Design review of a minibinder against a Bacteroidota PKD domain-containing protein

Target sequence, possibly a single domain of the protein: MKATSVLFVAFLFFAASCGKTPFPCFIVSEKEDSIPVNKMVYFNAICSDNAKEYFWAFPNDSVAYEEYVGYIFRDTGNAEVSLMVGNGNKTQRMVKHLHVVQ

Starting binder, 94 residues: NNNNKIEGGIDKEELEEIAKKFANGELSDDELEEKYVEFFSKYPIEVLKAFRDNSSLAYLLLIYVADDKEKARRLLQKAARVVREKIEEYEAQQ

The two are predicted to dock like this:
Amino acid sequence: MKATSVLFVAFLFFAASCGKTPFPCFIVSEKEDSIPVNKMVYFNAICSDNAKEYFWAFPNDSVAYEEYVGYIFRDTGNAEVSLMVGNGNKTQRMVKHLHVVQ
Amino acid sequence: NNNNKIEGGIDKEELEEIAKKFANGELSDDELEEKYVEFFSKYPIEVLKAFRDNSSLAYLLLIYVADDKEKARRLLQKAARVVREKIEEYEAQQ
Repeated sequence: MKATSVLFVAFLFFAASCGKTPFPCFIVSEKEDSIPVNKMVYFNAICSDNAKEYFWAFPNDSVAYEEYVGYIFRDTGNAEVSLMVGNGNKTQRMVKHLHVVQ
Repeated sequence: NNNNKIEGGIDKEELEEIAKKFANGELSDDELEEKYVEFFSKYPIEVLKAFRDNSSLAYLLLIYVADDKEKARRLLQKAARVVREKIEEYEAQQ
């Protein structure tokens, strides 16, 4: 009789309280397969879910902590950019492989 | 066949219409989610993965909410969440 209602409530409670896992997501201001070398490129983590803290790792040991950051790539070729997002308890990280061109 | 099919196999015009309605206050957060679920359900998994990984399509949505950071956050987070969940559902069924 109430089994459907209990399942529905459990589902909603689970979805609302499912540990608030942070999910990294970021947008790059240039085409990811054609990043211009020696030009400021912008990275925006606004699409991240359940994120309160940000940690960026760029080439050459460069790091940043803002939701919206700029970086200049100095070498052509493949470059890795990582974003780690956190909520105080949990963290999760993603990496994009960009192609930097003249 | 369909003139609405554009970059990445996504119907950009339909996606833009959803964003415009949300920006105009015509859609609640729940209605936005429903529109995204309907929209992304039409595409195969490889198109959803391309959308997840393609910043150019996400920038399309930002045009309509550029003056409102929290509205932009909600617009983009909801799309990313719906796409991620559909990919997870697909992979769980395999």

The site on this PKD domain-containing protein consisted mostly of loops, with nonpolar residues (Phe23, Ile27, Ile46, Cys47) alongside acidic ones (Glu32, Asp49, Glu67). The binder's helix 4 met target residues Ile27 to Ser29 through Ser55, Ala58 and Tyr59. Its helix 5 placed Leu76 and Gln77 against target Cys47, and formed salt bridges from Lys69 and Arg73 to target Glu67 and from Arg81 and Arg84 to target Asp49. All structures and binding effects described here were computed, not measured. Each mutant was built from and compared with the best design so far, called the reference.

The first mutant combined aspartate 53 to glutamine, tyrosine 59 to glutamate and leucine 76 to phenylalanine, and was predicted to bind far more weakly. Asp53, in helix 3, had only grazed target Glu32 and Lys96, while Tyr59 had rested on target Ile27 and Ser29, and Leu76 on Cys47. The mutant could not be placed reliably. A charge beside Ile27 or a ring beside Cys47 may have fitted poorly, but neither was isolated.

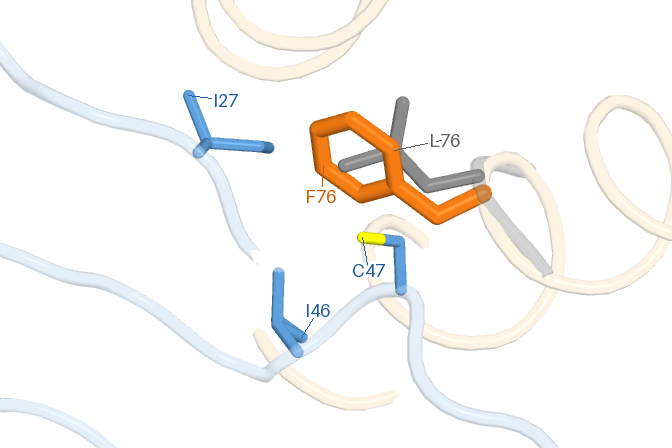
Leucine 76 to phenylalanine, overlaid on the reference pose, with the old side chain gray, the new one orange and target Ile27, Ile46 and Cys47 blue. Here and below, any dashes link polar atoms that lie close in one sampled model; the text follows the consensus of the predictions, so the two can differ.

Leucine 76 to valine left predicted binding about the same. The shorter, branched side chain kept the contact with target Cys47 and also met Ile46, apparently an adequate nonpolar substitute. The starting design remained the reference.

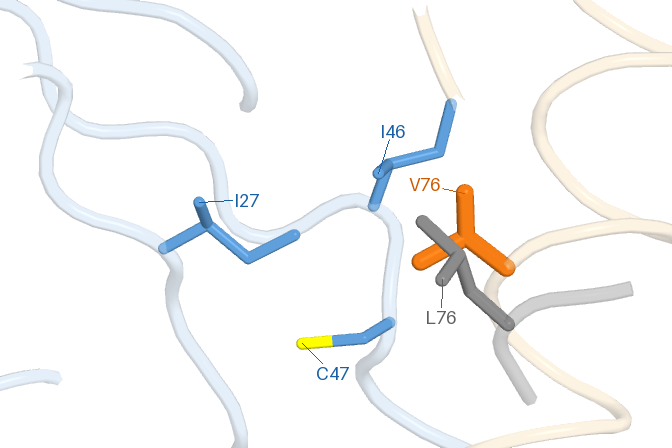
Leucine 76 to valine, with target Ile27, Ile46 and Cys47.

Aspartate 11 to serine, in strand 2, was predicted to improve binding greatly. Neither side chain touched the target consistently, so the effect was presumably indirect. Elsewhere, hydrogen bonds appeared from the binder's Arg52 backbone to target Lys96 and from Asn54 to the target's Glu32 backbone, and Ser56 settled against target Lys31. Binder Ser55 lost its packing against Val28 and its bond to Lys96, and Ala58 left Ile27. This mutant became the reference.

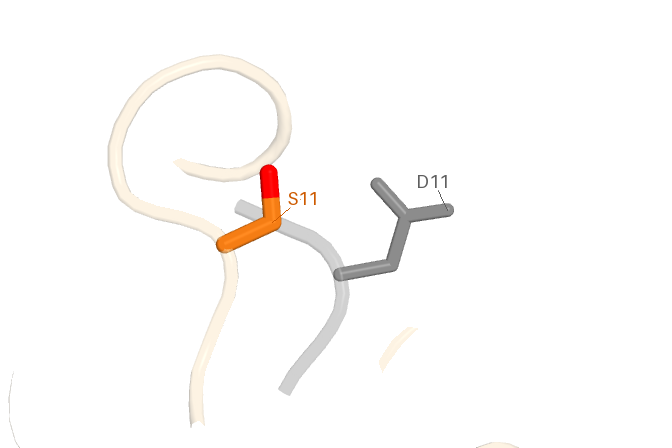
Aspartate 11 to serine, with no target residue close enough to show.

Leucine 76 to valine, repeated on the new reference, was predicted to impair binding. Leucine now reached target Ile27 as well as Ile46 and Cys47, and valine missed Ile27, which may explain the cost in this background. The binder also shifted, losing the new Arg52 and Asn54 hydrogen bonds as its Ser56 moved onto target Ile27 and Val28. Leucine stayed.

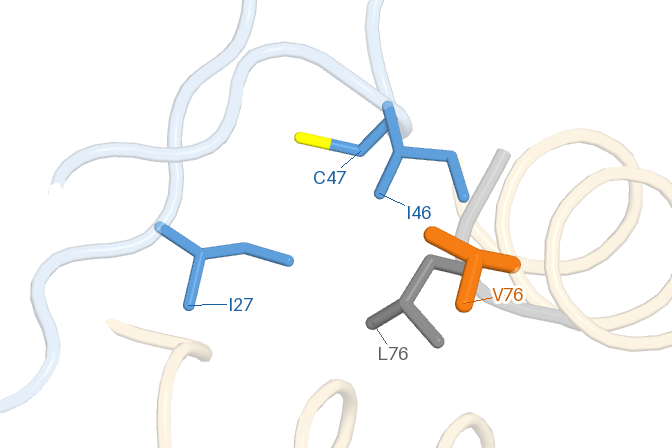
Leucine 76 to valine beside target Ile27, Ile46 and Cys47.

With aspartate 30 to glutamate, in helix 2, predicted binding was weaker, and the mutant was set aside. Neither residue had a stable target contact. The recently gained contacts of binder Arg52, Asn54 and Ser56 disappeared, though why a slightly longer acid would disturb them was unclear.

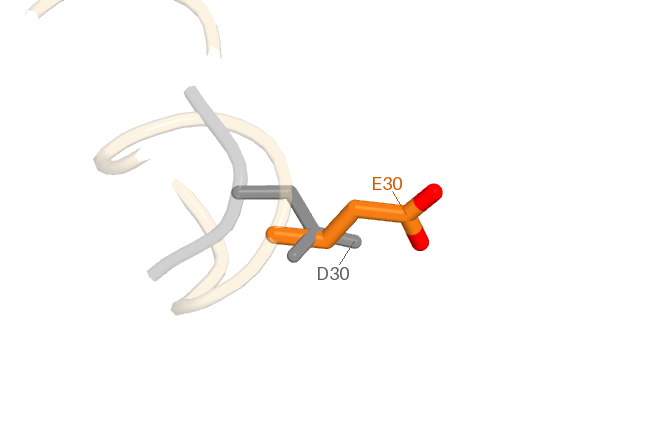
Aspartate 30 to glutamate, with no target residue nearby.

Arginine 81 to aspartate was predicted to impair binding severely. Arg81 had formed a salt bridge from helix 5 to target Asp49, and the mutant had no dependable pose. Reversing the charge probably turned an attraction into repulsion between two acids.

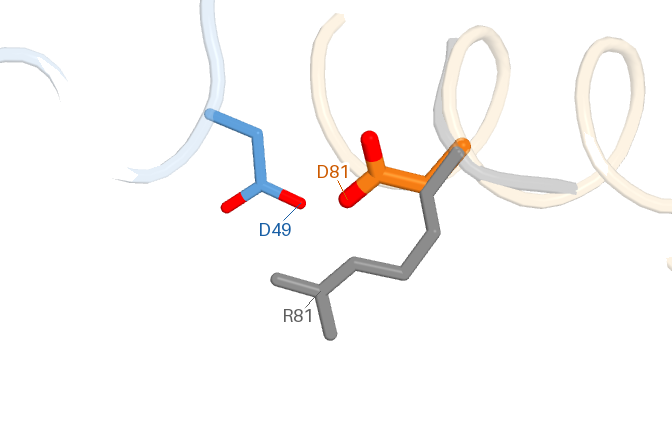
Arginine 81 to aspartate, overlaid on the reference pose, with target Asp49.

Changing leucine 76 to glycine made predicted binding much weaker. Leucine had covered target Ile27, Ile46 and Cys47, and without it the binder's placement became uncertain. Glycine offers no side chain to such a patch and tends to destabilize helices, and either could have mattered.

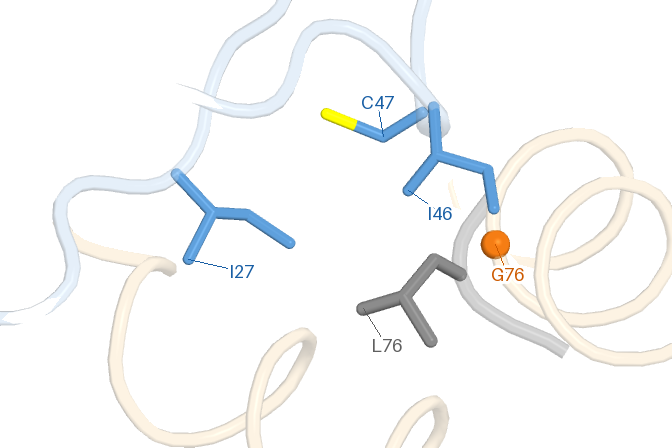
Leucine 76 to glycine, with target Ile27, Ile46 and Cys47.

The leucine 76 to tyrosine mutant was predicted to bind far more weakly, and no reliable complex emerged. A bulky ring with a polar hydroxyl may not have fitted where leucine met the nonpolar patch. Together with glycine, this suggested a position suited to a hydrophobic side chain of moderate size.

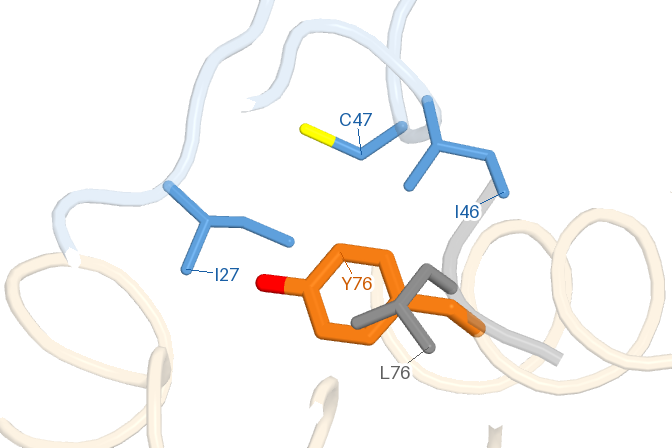
Leucine 76 to tyrosine, with target Ile27, Ile46 and Cys47.

Tyrosine 59 to tryptophan, in helix 4, made little difference to predicted binding. Both rings lay against target Ile27, Val28, Ser29 and Tyr42. Tryptophan added target Asn44 but gave up a hydrogen bond to target Tyr68, perhaps an even trade. The same Arg52, Asn54 and Ser56 contacts vanished as with binder Glu30, here without a net penalty. The reference was unchanged.

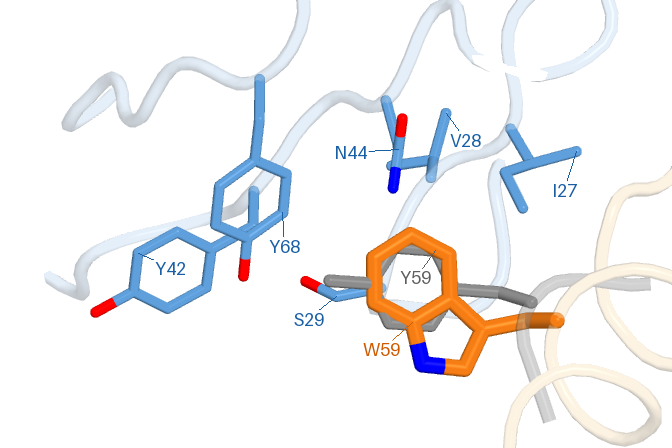
Tyrosine 59 to tryptophan, with target Ile27, Val28, Ser29, Tyr42, Asn44 and Tyr68.

Phenylalanine 39 to leucine, in helix 2, was predicted to improve binding and was carried forward. Neither residue engaged the target steadily, so the contacts did not explain the gain.

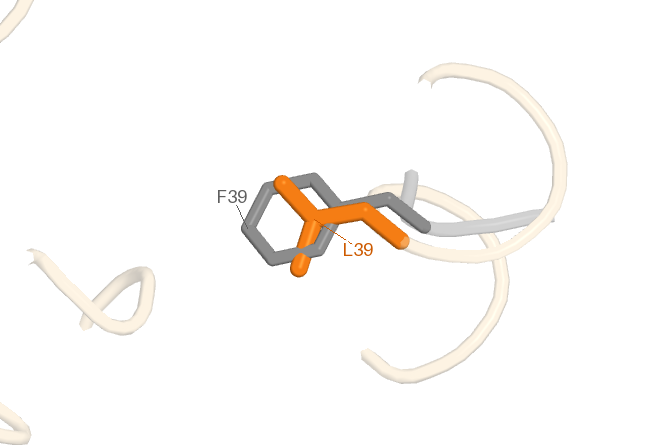
Phenylalanine 39 to leucine, with no target residue in range.

Asparagine 54 to tyrosine together with leucine 76 to isoleucine gave much weaker predicted binding. Asn54, in a binder loop, had hydrogen-bonded to the backbone of target Glu32, a residue that tyrosine only brushed. Ile76 kept target Ile46 and Cys47 but missed Ile27. The binder moved, and its Ser55 lost contacts with target Ile27, Val28 and Glu32. Either mutation could have been responsible, and both were dropped.

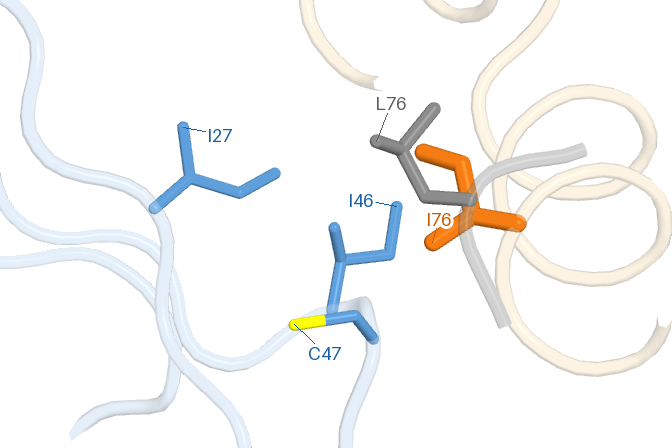
Leucine 76 to isoleucine, with target Ile27, Ile46 and Cys47.

After lysine 20 to arginine, in helix 1, the design was predicted to bind more tightly and became the reference. The charge was conserved and neither residue held a target contact, leaving no evident cause at the interface.

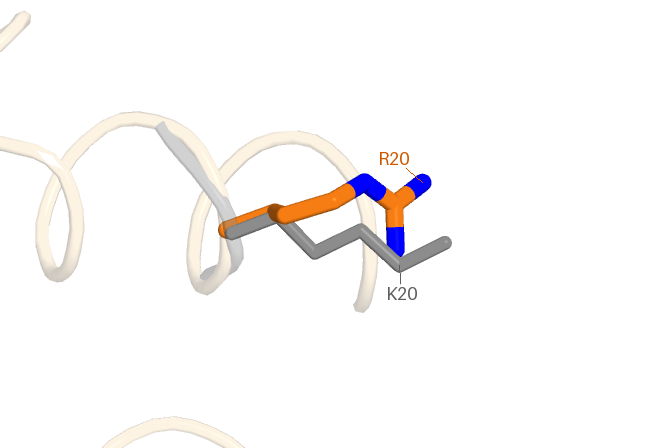
Lysine 20 to arginine, with no target residue nearby.

Lysine 86 to leucine, in helix 5, was predicted to impair binding sharply. Neither residue made lasting contact with the target, yet binder Asn54, Ser56 and Gln77 lost contacts with target Glu32, Lys31 and Asp49, respectively. Replacing a charge with a hydrophobic group may have disturbed this binding helix indirectly. Lysine was retained.

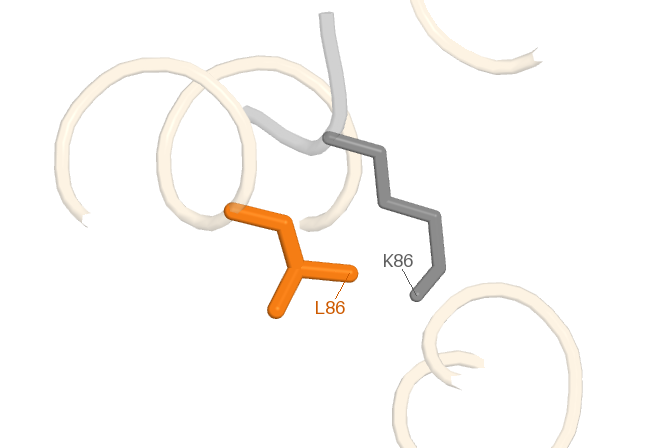
Lysine 86 to leucine, with no target residue in range.

Pairing valine 47 to alanine, in helix 3, with leucine 57 to glutamate, in helix 4, made predicted binding stronger. Neither position contacted the target steadily before or after. Binder Ser56 gained target Glu30, while Leu76 lost target Ile27, so that contact was apparently dispensable. Both mutations entered the reference, with their separate contributions unknown.

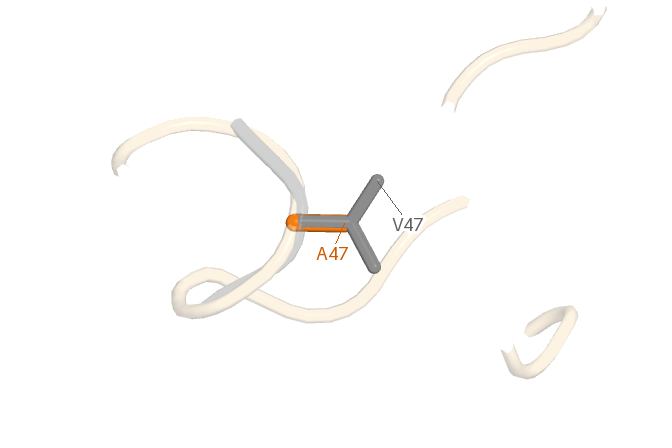
Valine 47 to alanine, with no target residue close enough to show.

A mutant carrying isoleucine 6 to leucine, aspartate 30 to glutamate and leucine 76 to valine was predicted to bind more tightly, and became the reference. Positions 6, in strand 1, and 30 had no stable target contacts, and Val76 kept target Cys47 but lost Ile46. The pose shifted: binder Ser56 replaced Ser55 on target Ile27 and bonded to the Val28 backbone, Tyr59 reached target Cys47, and the Arg52 and Asn54 bonds were lost. A similar shift had accompanied weaker predicted binding earlier, so it did not explain the gain. Glu30 and Val76 had each been unfavorable alone on an earlier reference, suggesting that Leu6, the combination or the intervening mutations made the difference.

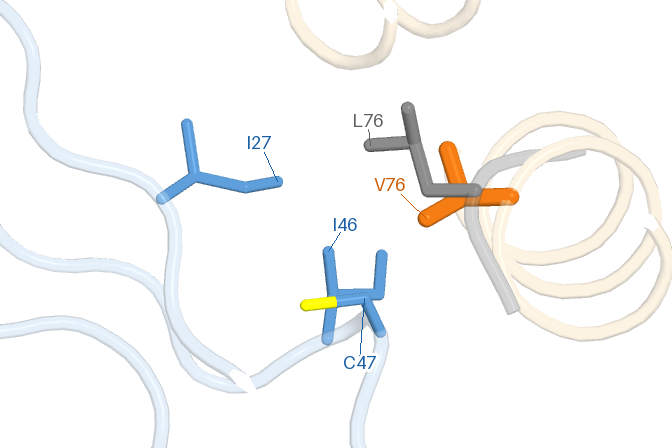
Leucine 76 to valine, shown with target Ile27, Ile46 and Cys47.

Arginine 73 to glycine was predicted to impair binding heavily and was not kept. Arginine had both leaned on target Ile46 and formed a salt bridge with Glu67, whereas glycine scarcely reached Ile46. Binder Gln77 also lost its hydrogen bond to the target's Ser48 backbone. Lost packing, lost charge pairing and a more flexible helix 5 could all have contributed.

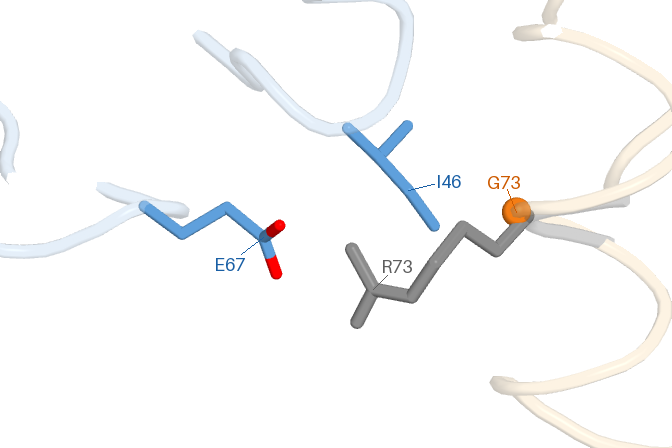
Arginine 73 to glycine, with target Ile46 and Glu67.

The best design carried Leu6, Ser11, Arg20, Glu30, Leu39, Ala47, Glu57 and Val76. It was predicted to bind far more tightly than the starting binder, with a confidently modelled interface.

Final sequence: NNNNKLEGGISKEELEEIARKFANGELSDEELEEKYVELFSKYPIEALKAFRDNSSEAYLLLIYVADDKEKARRLVQKAARVVREKIEEYEAQQ

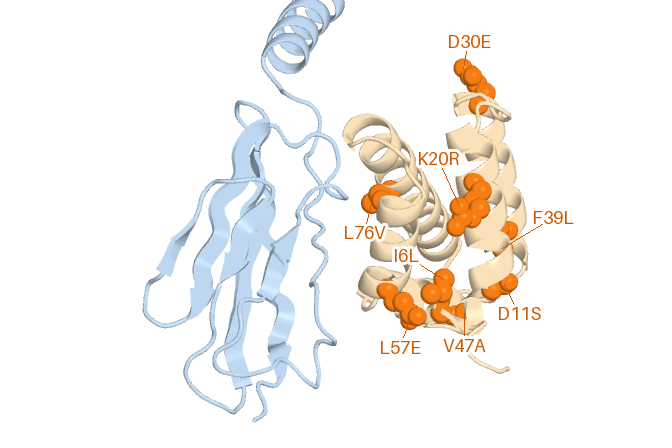
The final complex, with the target pale blue, the binder pale orange and side chains that differ from the start as orange spheres.

Overall, the predictions favored a positively charged helix with a compact nonpolar center. Binder Lys69 and Arg73 paired with target Glu67, and Arg81 and Arg84 with Asp49, while Arg73 and Arg84 also lay against target Ile46 and Phe23, respectively. Between these pairs, Gln77 bonded to the target backbone at Ile46 and Ser48, and position 76 suited leucine or, depending on background, valine against Cys47. On helix 4, Ser56, Tyr59 and Leu60 covered target Ile27, with the serine bonding to the Val28 backbone; tryptophan was also tolerated at 59. The predictions argued against glycine at 73 or 76, tyrosine at 76, aspartate at 81 and leucine at 86. Every predicted gain involved a position without steady target contact, which favored preserving the charged interface while varying the scaffold behind it.